# Mutating a nanobody against a DUF2187 protein

The surface this nanobody covers is mostly β-strand, rich in threonine and bordered by loops that carry charged side chains. It belongs to a DUF2187 domain-containing protein from Lactobacillaceae, and the sequence may represent just one domain.

Target sequence: MDKENLNIGDIVTGKVNEDLESAFTGTVEKVYENSALVTITDFDAVDKANVSELNNKIVVNLKQLKAAKTK

Starting nanobody, 118 residues: EVQLQASGGGLVQPGGSLRLSCAASGITVSDYTMSWYRQAPGKQREVVATIQRDGSTYYQDSVEGRFTISRDMAKNTVYLQMNSLKPEDTAVYFCNALYYTDDFEQYWGQGTQVTVSS

Modelled complex:
Amino acid sequence: MDKENLNIGDIVTGKVNEDLESAFTGTVEKVYENSALVTITDFDAVDKANVSELNNKIVVNLKQLKAAKTK
Amino acid sequence: EVQLQASGGGLVQPGGSLRLSCAASGITVSDYTMSWYRQAPGKQREVVATIQRDGSTYYQDSVEGRFTISRDMAKNTVYLQMNSLKPEDTAVYFCNALYYTDDFEQYWGQGTQVTVSS
């Protein structure tokens, strides 16, 4: 997704290739040119140790993020 | 139709306690990731606490140890127990439900005002 469509406080889901096995959900803390800092608030149990090691924060490429659709 | 009805806000002195309730209809709370968010005037909306479908919880550092998120399955309700309240906890508090099946969708409740002041 483009950085212009992403705001601090938005709820996003992401999937990364290396640090976590499963998709995760979190809140955007900061937006960069091609990535965002996400505070992880929902994740699969398989990733619990890795999320703890990351202190619940991960920098994710914007191409790997999807914003939640508000109904 | 999904509805999230938030309540329990009010005016309280520093050190006081409040319990927020989020009564859900149209969904079963255990099928969703349920969160409390807050927004103070002129500030960004922030996550306060989350309870995942499996019951695992997350808390923002500034509230951990003082706030507890929980759910009552029989009442289909999510709670936020807020203890040792501080003026910086003053905000409108919102309940959020996040859905994983099919599409990535969310629902918001209307806010309930919490004011911590002498």
């Amino acid at each position: 997704m483009d950085k212009e469509n992403l705001n601090i406080g938005d709820i996003v889901t992401g999937k990364v290739n290396e640090d976590l096995e499963s998709a995760f959900t979190g809140t955007v803390e900061k937006v960069y040119e091609n990535s965002a800092l996400v505070t992880i608030t929902d994740f699969d149990a398989v990733d619990k140790a890795n999320v703890s090691e990351l202190n619940n924060k991960i920098v994710v490429n914007l191409k790997q993020l999807k914003a939640a659709k508000t109904k | 139709e999904v509805q999230l009805q938030a309540s329990g806000g009010g005016l309280v002195q520093p050190g006081g306690s409040l319990r927020l309730s989020c009564a859900a209809s149209g969904i079963t709370v255990s099928d969703y990731t349920m969160s409390w968010y807050r927004q103070a005037p002129g500030k960004q909306r922030e996550v306060v606490a989350t309870i995942q479908r499996d019951g695992s919880t997350y808390y923002q550092d500034s509230v951990e140890g003082r706030f507890t998120i929980s759910r009552d399955m029989a009442k289909n309700t999510v709670y936020l127990q807020m203890n040792s309240l501080k003026p910086e906890d003053t905000a409108v508090y919102f309940c959020n439900a996040l859905y994983y099946t099919d599409d990535f969708e969310q629902y918001w409740g209307q806010g309930t005002q919490v004011t911590v002041s002498s």

Numbering is sequential along each chain and follows no antibody scheme. The nanobody's framework lies against target Ile8, Gly9, Ile11 and Thr27, CDR1 and CDR2 gather around Thr41 and Asp42, and CDR3 runs alongside Lys66 to Lys71.

Every structure and binding outcome here is computed, and none has been measured. Each candidate is built on and compared with the current lead, initially the starting design.

## 1. Y58L

Binder Tyr58, in CDR2, packs against target Thr39, Thr41 and Asn56. With leucine there, predicted affinity goes down, and the mutation is dropped. No reliable pose emerges. Leucine keeps hydrophobic character but may lack the reach and flat face to span these residues.

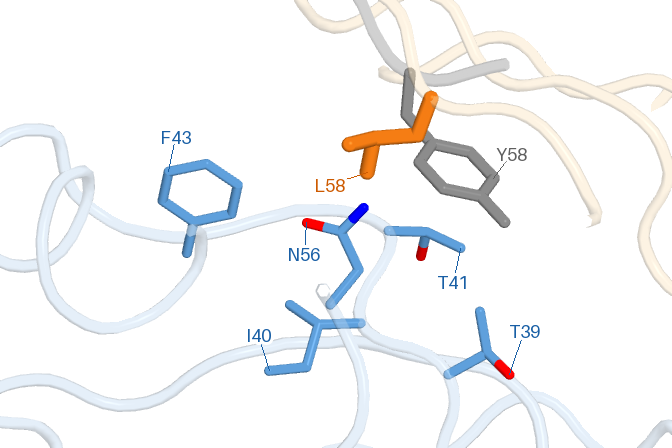
Y58L near target Thr39, Thr41 and Asn56, with the old side chain gray, the new one orange and target residues blue. Throughout, dashed lines are the polar contacts of just the one model drawn; some don't hold up in repeat predictions, and the text doesn't count them.

## 2. Y58Q

The same tyrosine, resting on target Thr39, Thr41 and Asn56, becomes glutamine. Predicted binding moves downward, so Tyr58 stays. The pose is again uncertain. Since neither a polar nor an aliphatic replacement serves, the ring itself probably matters.

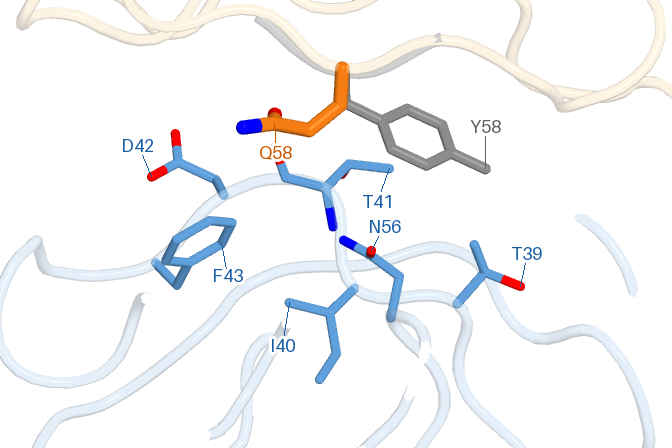
Y58Q laid onto the earlier design's pose, near target Thr39, Thr41 and Asn56.

## 3. Y107N

In CDR3, binder Tyr107 lies against target Lys71. Y107N is predicted to weaken binding and is set aside. The complex cannot be placed with confidence, but asparagine would offer the lysine's long aliphatic stem much less surface than a ring does.

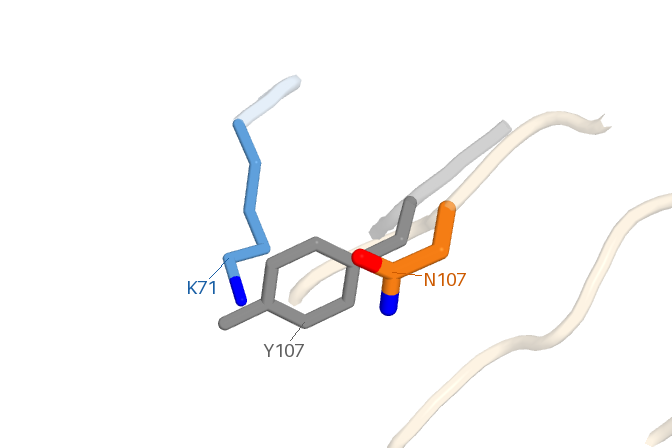
Y107N beside target Lys71.

## 4. Q106N

Binder Gln106 packs on target Ala68 and Thr70, hydrogen-bonds to Thr70, and pairs its backbone with Lys69 and Lys71. Shortening it to asparagine lowers predicted affinity, and the current lead stands. Without a dependable pose, we can only suspect that the shorter amide fits poorly in this version of CDR3.

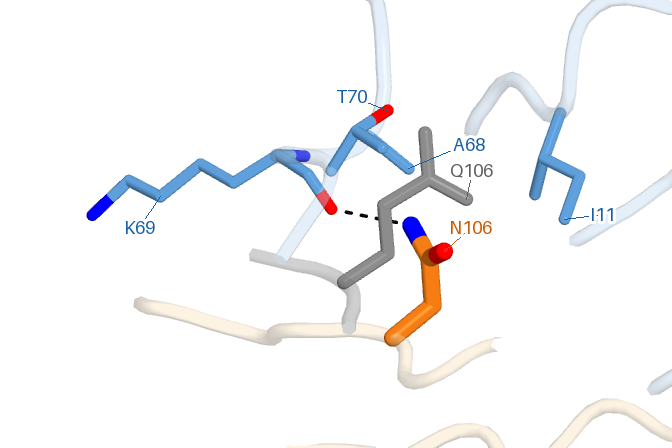
Q106N near target Ala68, Lys69 and Thr70.

## 5. T50Q

Binder Thr50, in CDR2, sits on target Thr41. For T50Q the computed direction is toward weaker binding, and threonine is retained. No convincing pose is found. A long, flexible glutamine may be hard to accommodate where a compact side chain fits.

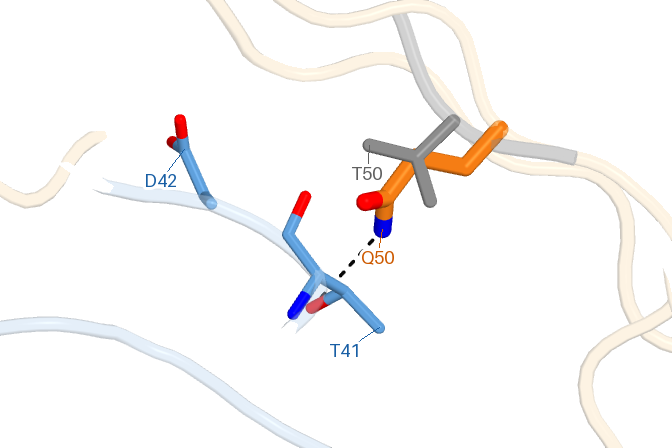
T50Q near target Thr41 and Asp42.

## 6. Q52Y+F104N

Binder Gln52 packs on target Asp42 and hydrogen-bonds to the Phe43 backbone. Phe104, in CDR3, covers target Ile11 to Thr13, Thr25 and Lys66 to Ala68, and pairs its backbone with Lys69. Together the mutations are predicted to weaken binding, and both are discarded. The pose is unresolved, and either added bulk at 52 or lost hydrophobic surface at 104 could be responsible.

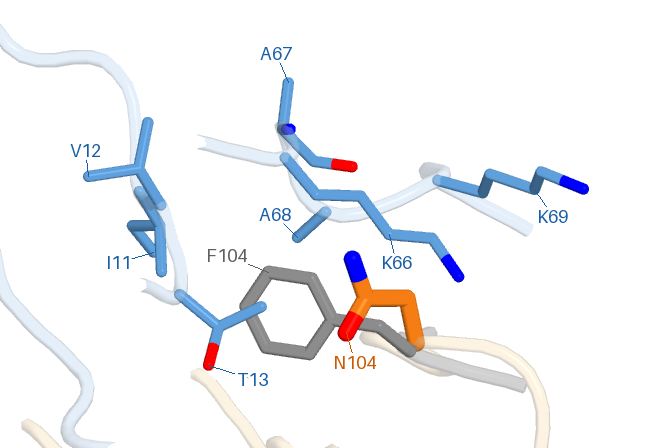
F104N laid onto the earlier design's pose, near target Ile11, Thr13 and Ala68.

## 7. F104V

Binder Phe104, with its broad footprint from target Ile11 across to Ala68, now becomes valine. Predicted affinity goes up, making this the current lead.

Val104 packs on target Thr13 and Ala68 and keeps the backbone bond to Lys69. Elsewhere, binder Arg45, Val47 and Leu98 gain packing on target Gly9, Thr39 and Asp42 respectively, while Leu98 leaves Ile11. A smaller hydrophobic group may let the whole nanobody settle better, despite touching less itself.

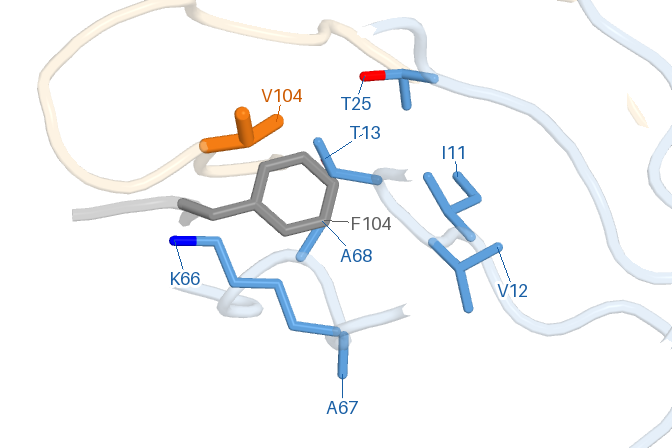
F104V among target Ile11, Thr13, Thr25 and Ala68.

## 8. Q52F

In the current lead, binder Gln52 packs on target Phe43 and hydrogen-bonds to its backbone. With Q52F, predicted binding falls steeply, so glutamine stays. No trustworthy pose remains. Phenylalanine cannot make that hydrogen bond, and its ring may crowd the site, as tyrosine's may have done.

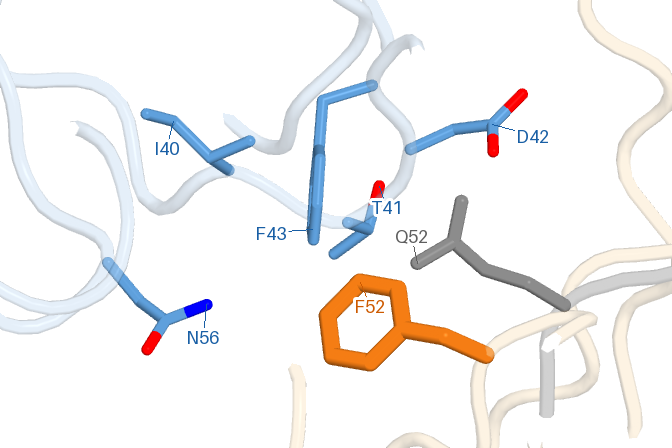
Q52F near target Asp42 and Phe43.

## 9. L98N+Y100F

Both positions are in CDR3: Leu98 packs on target Thr25 and Asp42, which Tyr100 only grazes. The pair is predicted to weaken binding greatly and is rejected. The model cannot settle on a pose. Losing leucine's hydrophobic packing is a plausible cause, though the missing tyrosine hydroxyl cannot be excluded.

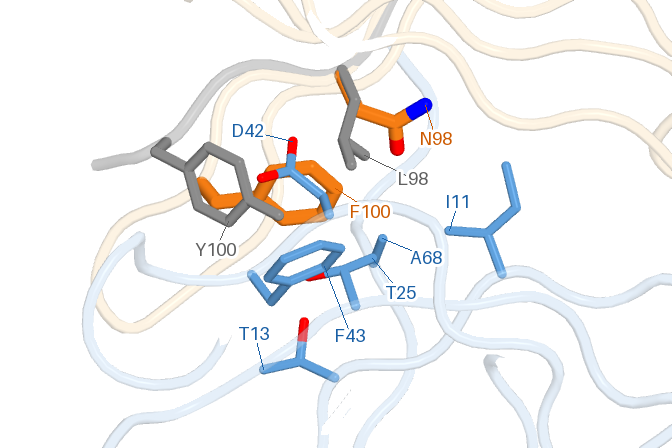
L98N+Y100F laid onto the earlier design's pose, near target Thr25 and Asp42.

## 10. S56G+Y100T

Binder Ser56, in CDR2, just brushes target Lys48, while Tyr100 makes only marginal contact with Thr25 and Asp42. Predicted affinity rises, and both mutations enter the current lead.

Gly56 has no stable contact, but Thr100 packs on target Ala23 and Phe24, hydrogen-bonds to Thr25 and Asp42, and also bonds to Asp42 through its own backbone. Binder Arg53 and Asp54 gain salt bridges to target Asp42 and Lys48 respectively. The Gln52 bond to target Phe43 disappears, as does packing of binder Val47 and Tyr58 on target Thr41. Threonine's short reach seems suited to this polar patch, and glycine may relax CDR2, but their contributions cannot be separated.

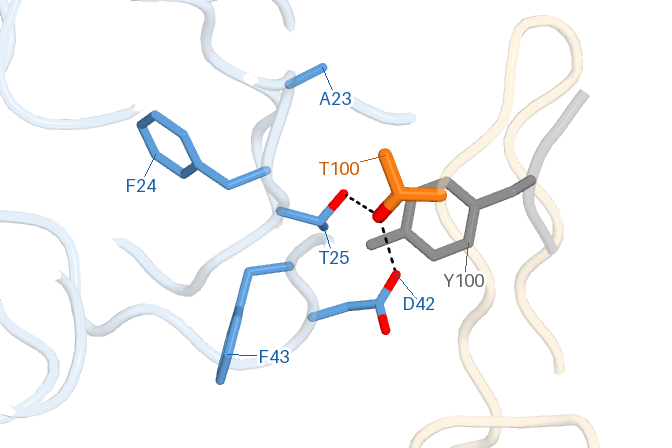
Y100T among target Ala23, Phe24, Thr25 and Asp42.

## 11. T33S

Binder Thr33, in CDR1, packs on target Thr41 and Asp42 and hydrogen-bonds to the latter. Computed binding shifts upward with T33S, which joins the current lead.

Ser33 keeps both interactions with Asp42 and adds a hydrogen bond to the Thr41 backbone. Binder Asp54 now packs on target Lys48 and Gln106 bonds to the Lys69 backbone, while Leu98 leaves Asp42. Removing the methyl probably frees the hydroxyl to approach the target's main chain.

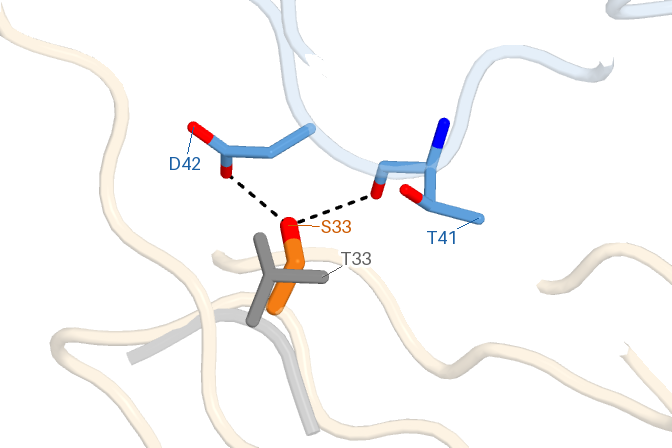
T33S beside target Thr41 and Asp42.

## 12. Y58K+Y107F

Binder Tyr58 now rests on target Thr39 and Asn56, and Tyr107 on Lys71. These mutations are predicted to weaken binding severely, and neither is kept. There is no credible pose to inspect. Losing the ring at 58 fits the earlier results, and lysine might repel target Lys57, but Y107F could also contribute.

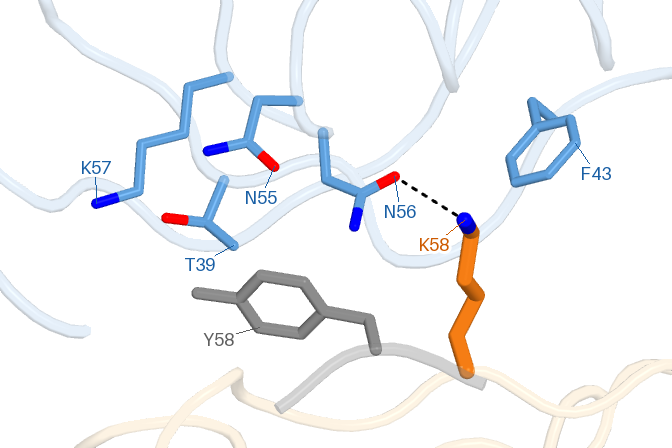
Y58K near target Thr39, Asn56 and Lys57.

## 13. G56D

Binder Gly56 is scarcely in contact with target Lys48. With aspartate, predicted affinity is essentially flat, so glycine remains.

Asp56 packs on Lys48 and forms a salt bridge with it, and binder Gln52 gains a hydrogen bond to that lysine. However, binder Asp54 loses its packing there, and Gln106 loses its bond to the target Lys69 backbone. A second carboxylate may add little when Asp54 already pairs with the charge.

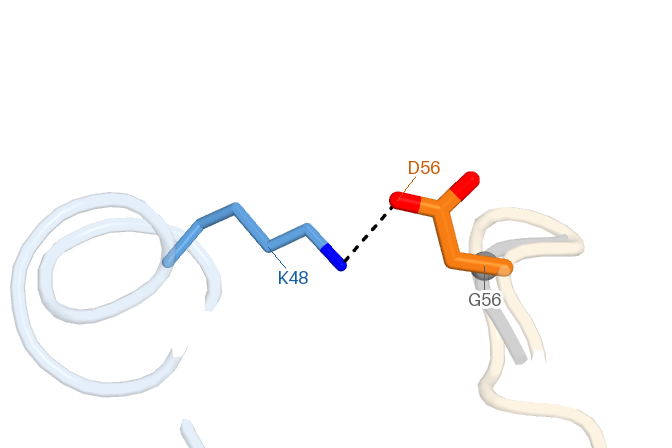
G56D beside target Lys48.

## 14. Q106N

This mutation returns in a changed background, where binder Gln106 hydrogen-bonds to the target Lys69 backbone. Predicted binding now moves upward, and the candidate becomes the current lead.

Asn106 bonds to the target Ala68 backbone, packs on Thr70 and pairs its main chain with Lys71. Binder Gln52 and Tyr58 gain hydrogen bonds to target Lys48 and Lys57 respectively, and Leu98 regains Ile11, while Val104 leaves Thr13 and Thr25. The contrast with candidate 4 suggests that the intervening mutations, perhaps nearby F104V, position CDR3 to suit a shorter amide.

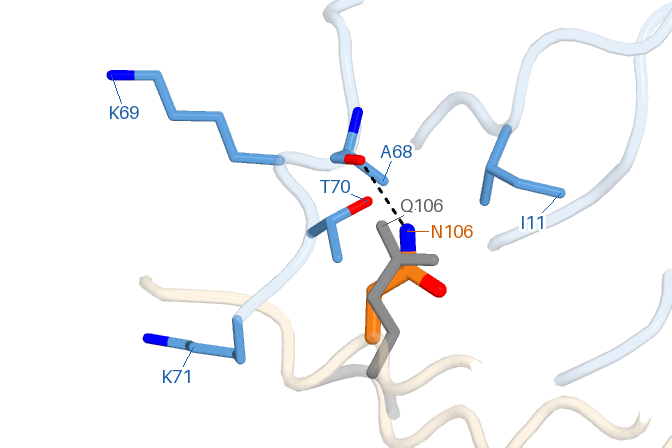
Q106N alongside target Ala68 to Lys71.

## 15. D102E

Binder Asp102, in CDR3, has only a glancing contact with target Lys66. D102E is predicted to leave binding about as it is and is not adopted. Glutamate is just as peripheral, so the same charge on a longer arm apparently achieves little.

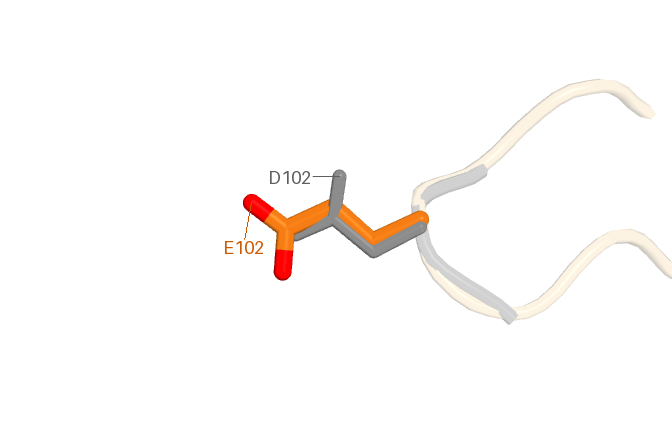
D102E, with no target residue close enough to draw.

## 16. S33Y+L98P

Binder Ser33 hydrogen-bonds to target Asp42 and the Thr41 backbone, and Leu98 packs on Ile11 and Thr25. Predicted affinity drops sharply, leaving the current lead unchanged. No pose is well defined. Tyrosine could overfill the serine's site, and proline could distort the base of CDR3; either might suffice.

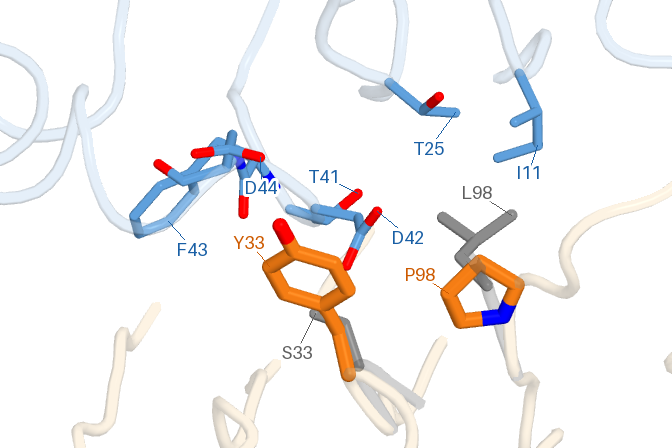
S33Y+L98P laid onto the earlier design's pose, near target Ile11, Thr25, Thr41 and Asp42.

## 17. Y99G

Binder Tyr99, in CDR3, hardly reaches target Asp42. With Y99G, modelled binding heads far downward, so tyrosine stays.

Gly99 is equally detached. Binder Gln52 trades target Lys48 for the Thr41 backbone, Tyr58 loses Lys57, Leu98 gains Asp42, and Thr101 replaces Thr100 against Ala23. These shifts do not readily explain so large a loss. Tyr99 may support the loop's shape, which glycine would loosen.

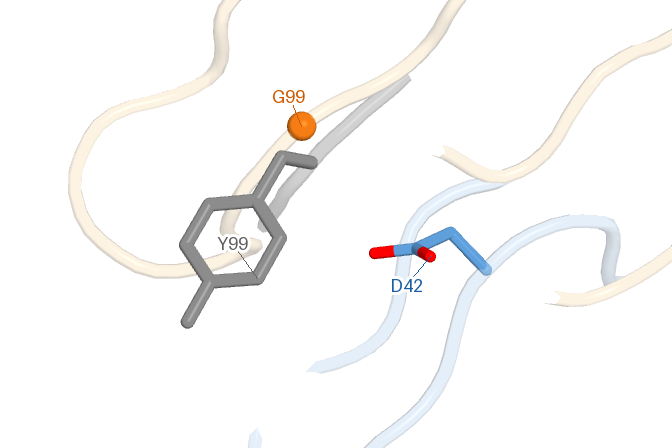
Y99G near target Asp42.

## 18. T50G

Binder Thr50 still packs on target Thr41. Removing its side chain is predicted to weaken binding, and the mutation is not kept.

Gly50 makes no lasting contact. Binder Tyr58 shifts onto target Thr41, giving up Thr39 and Lys57, and Val47 picks up Thr27. With glutamine also unfavorable, threonine seems to be about the size this space needs.

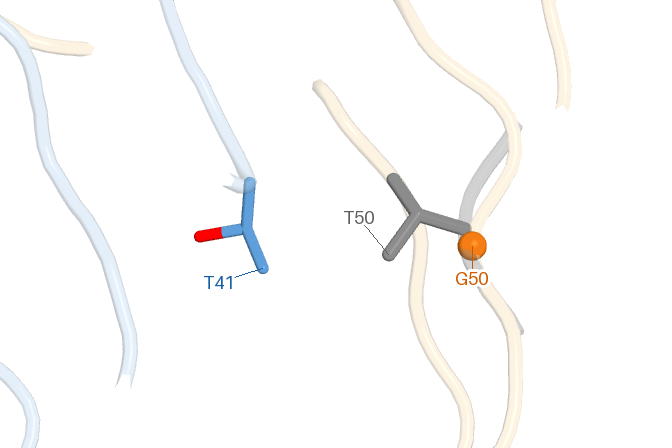
T50G beside target Thr41.

## The final design and what the target wants

The best design is candidate 14, carrying T33S+S56G+Y100T+F104V+Q106N. It is predicted to bind far better than the starting nanobody, with a confidently modelled interface.

Final sequence: EVQLQASGGGLVQPGGSLRLSCAASGITVSDYSMSWYRQAPGKQREVVATIQRDGGTYYQDSVEGRFTISRDMAKNTVYLQMNSLKPEDTAVYFCNALYTTDDVENYWGQGTQVTVSS

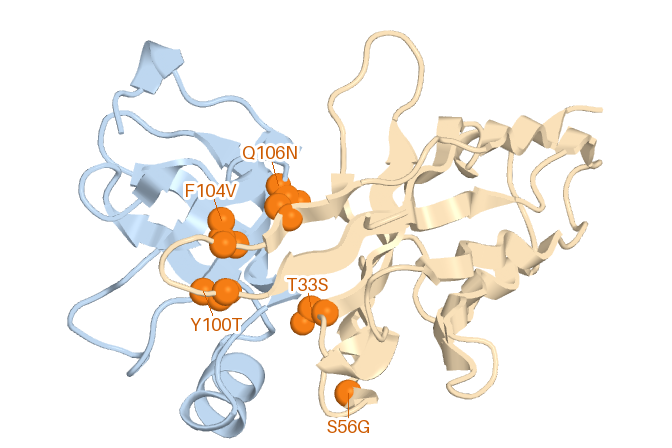
The final complex, with the target pale blue, the binder pale orange and side chains that differ from the start as orange spheres.

Around target Thr25, Thr41 and Asp42, the predictions favor small hydroxyl side chains: serine at binder position 33, threonine at 50 and probably threonine at 100, which arrived together with Gly56. In CDR2 they favor glutamine at 52 and tyrosine at 58, with Arg53 and Asp54 complementing target Asp42 and Lys48.

Along target Ala68 to Lys71, they favor a compact hydrophobic residue at binder position 104, a ring at 107 and, once the other mutations are present, asparagine at 106. Binder Leu98 and the unmutated framework residues Tyr37 and Trp108 cover target Ile11.

The predictions argue against a ring at 52, losing the ring at 58, lengthening or removing the side chain at 50, and glycine at 99 despite its slight contact. Both pairs that replace Leu98 also fare much worse. An added acid at 56 or a longer one at 102 brings no predicted benefit.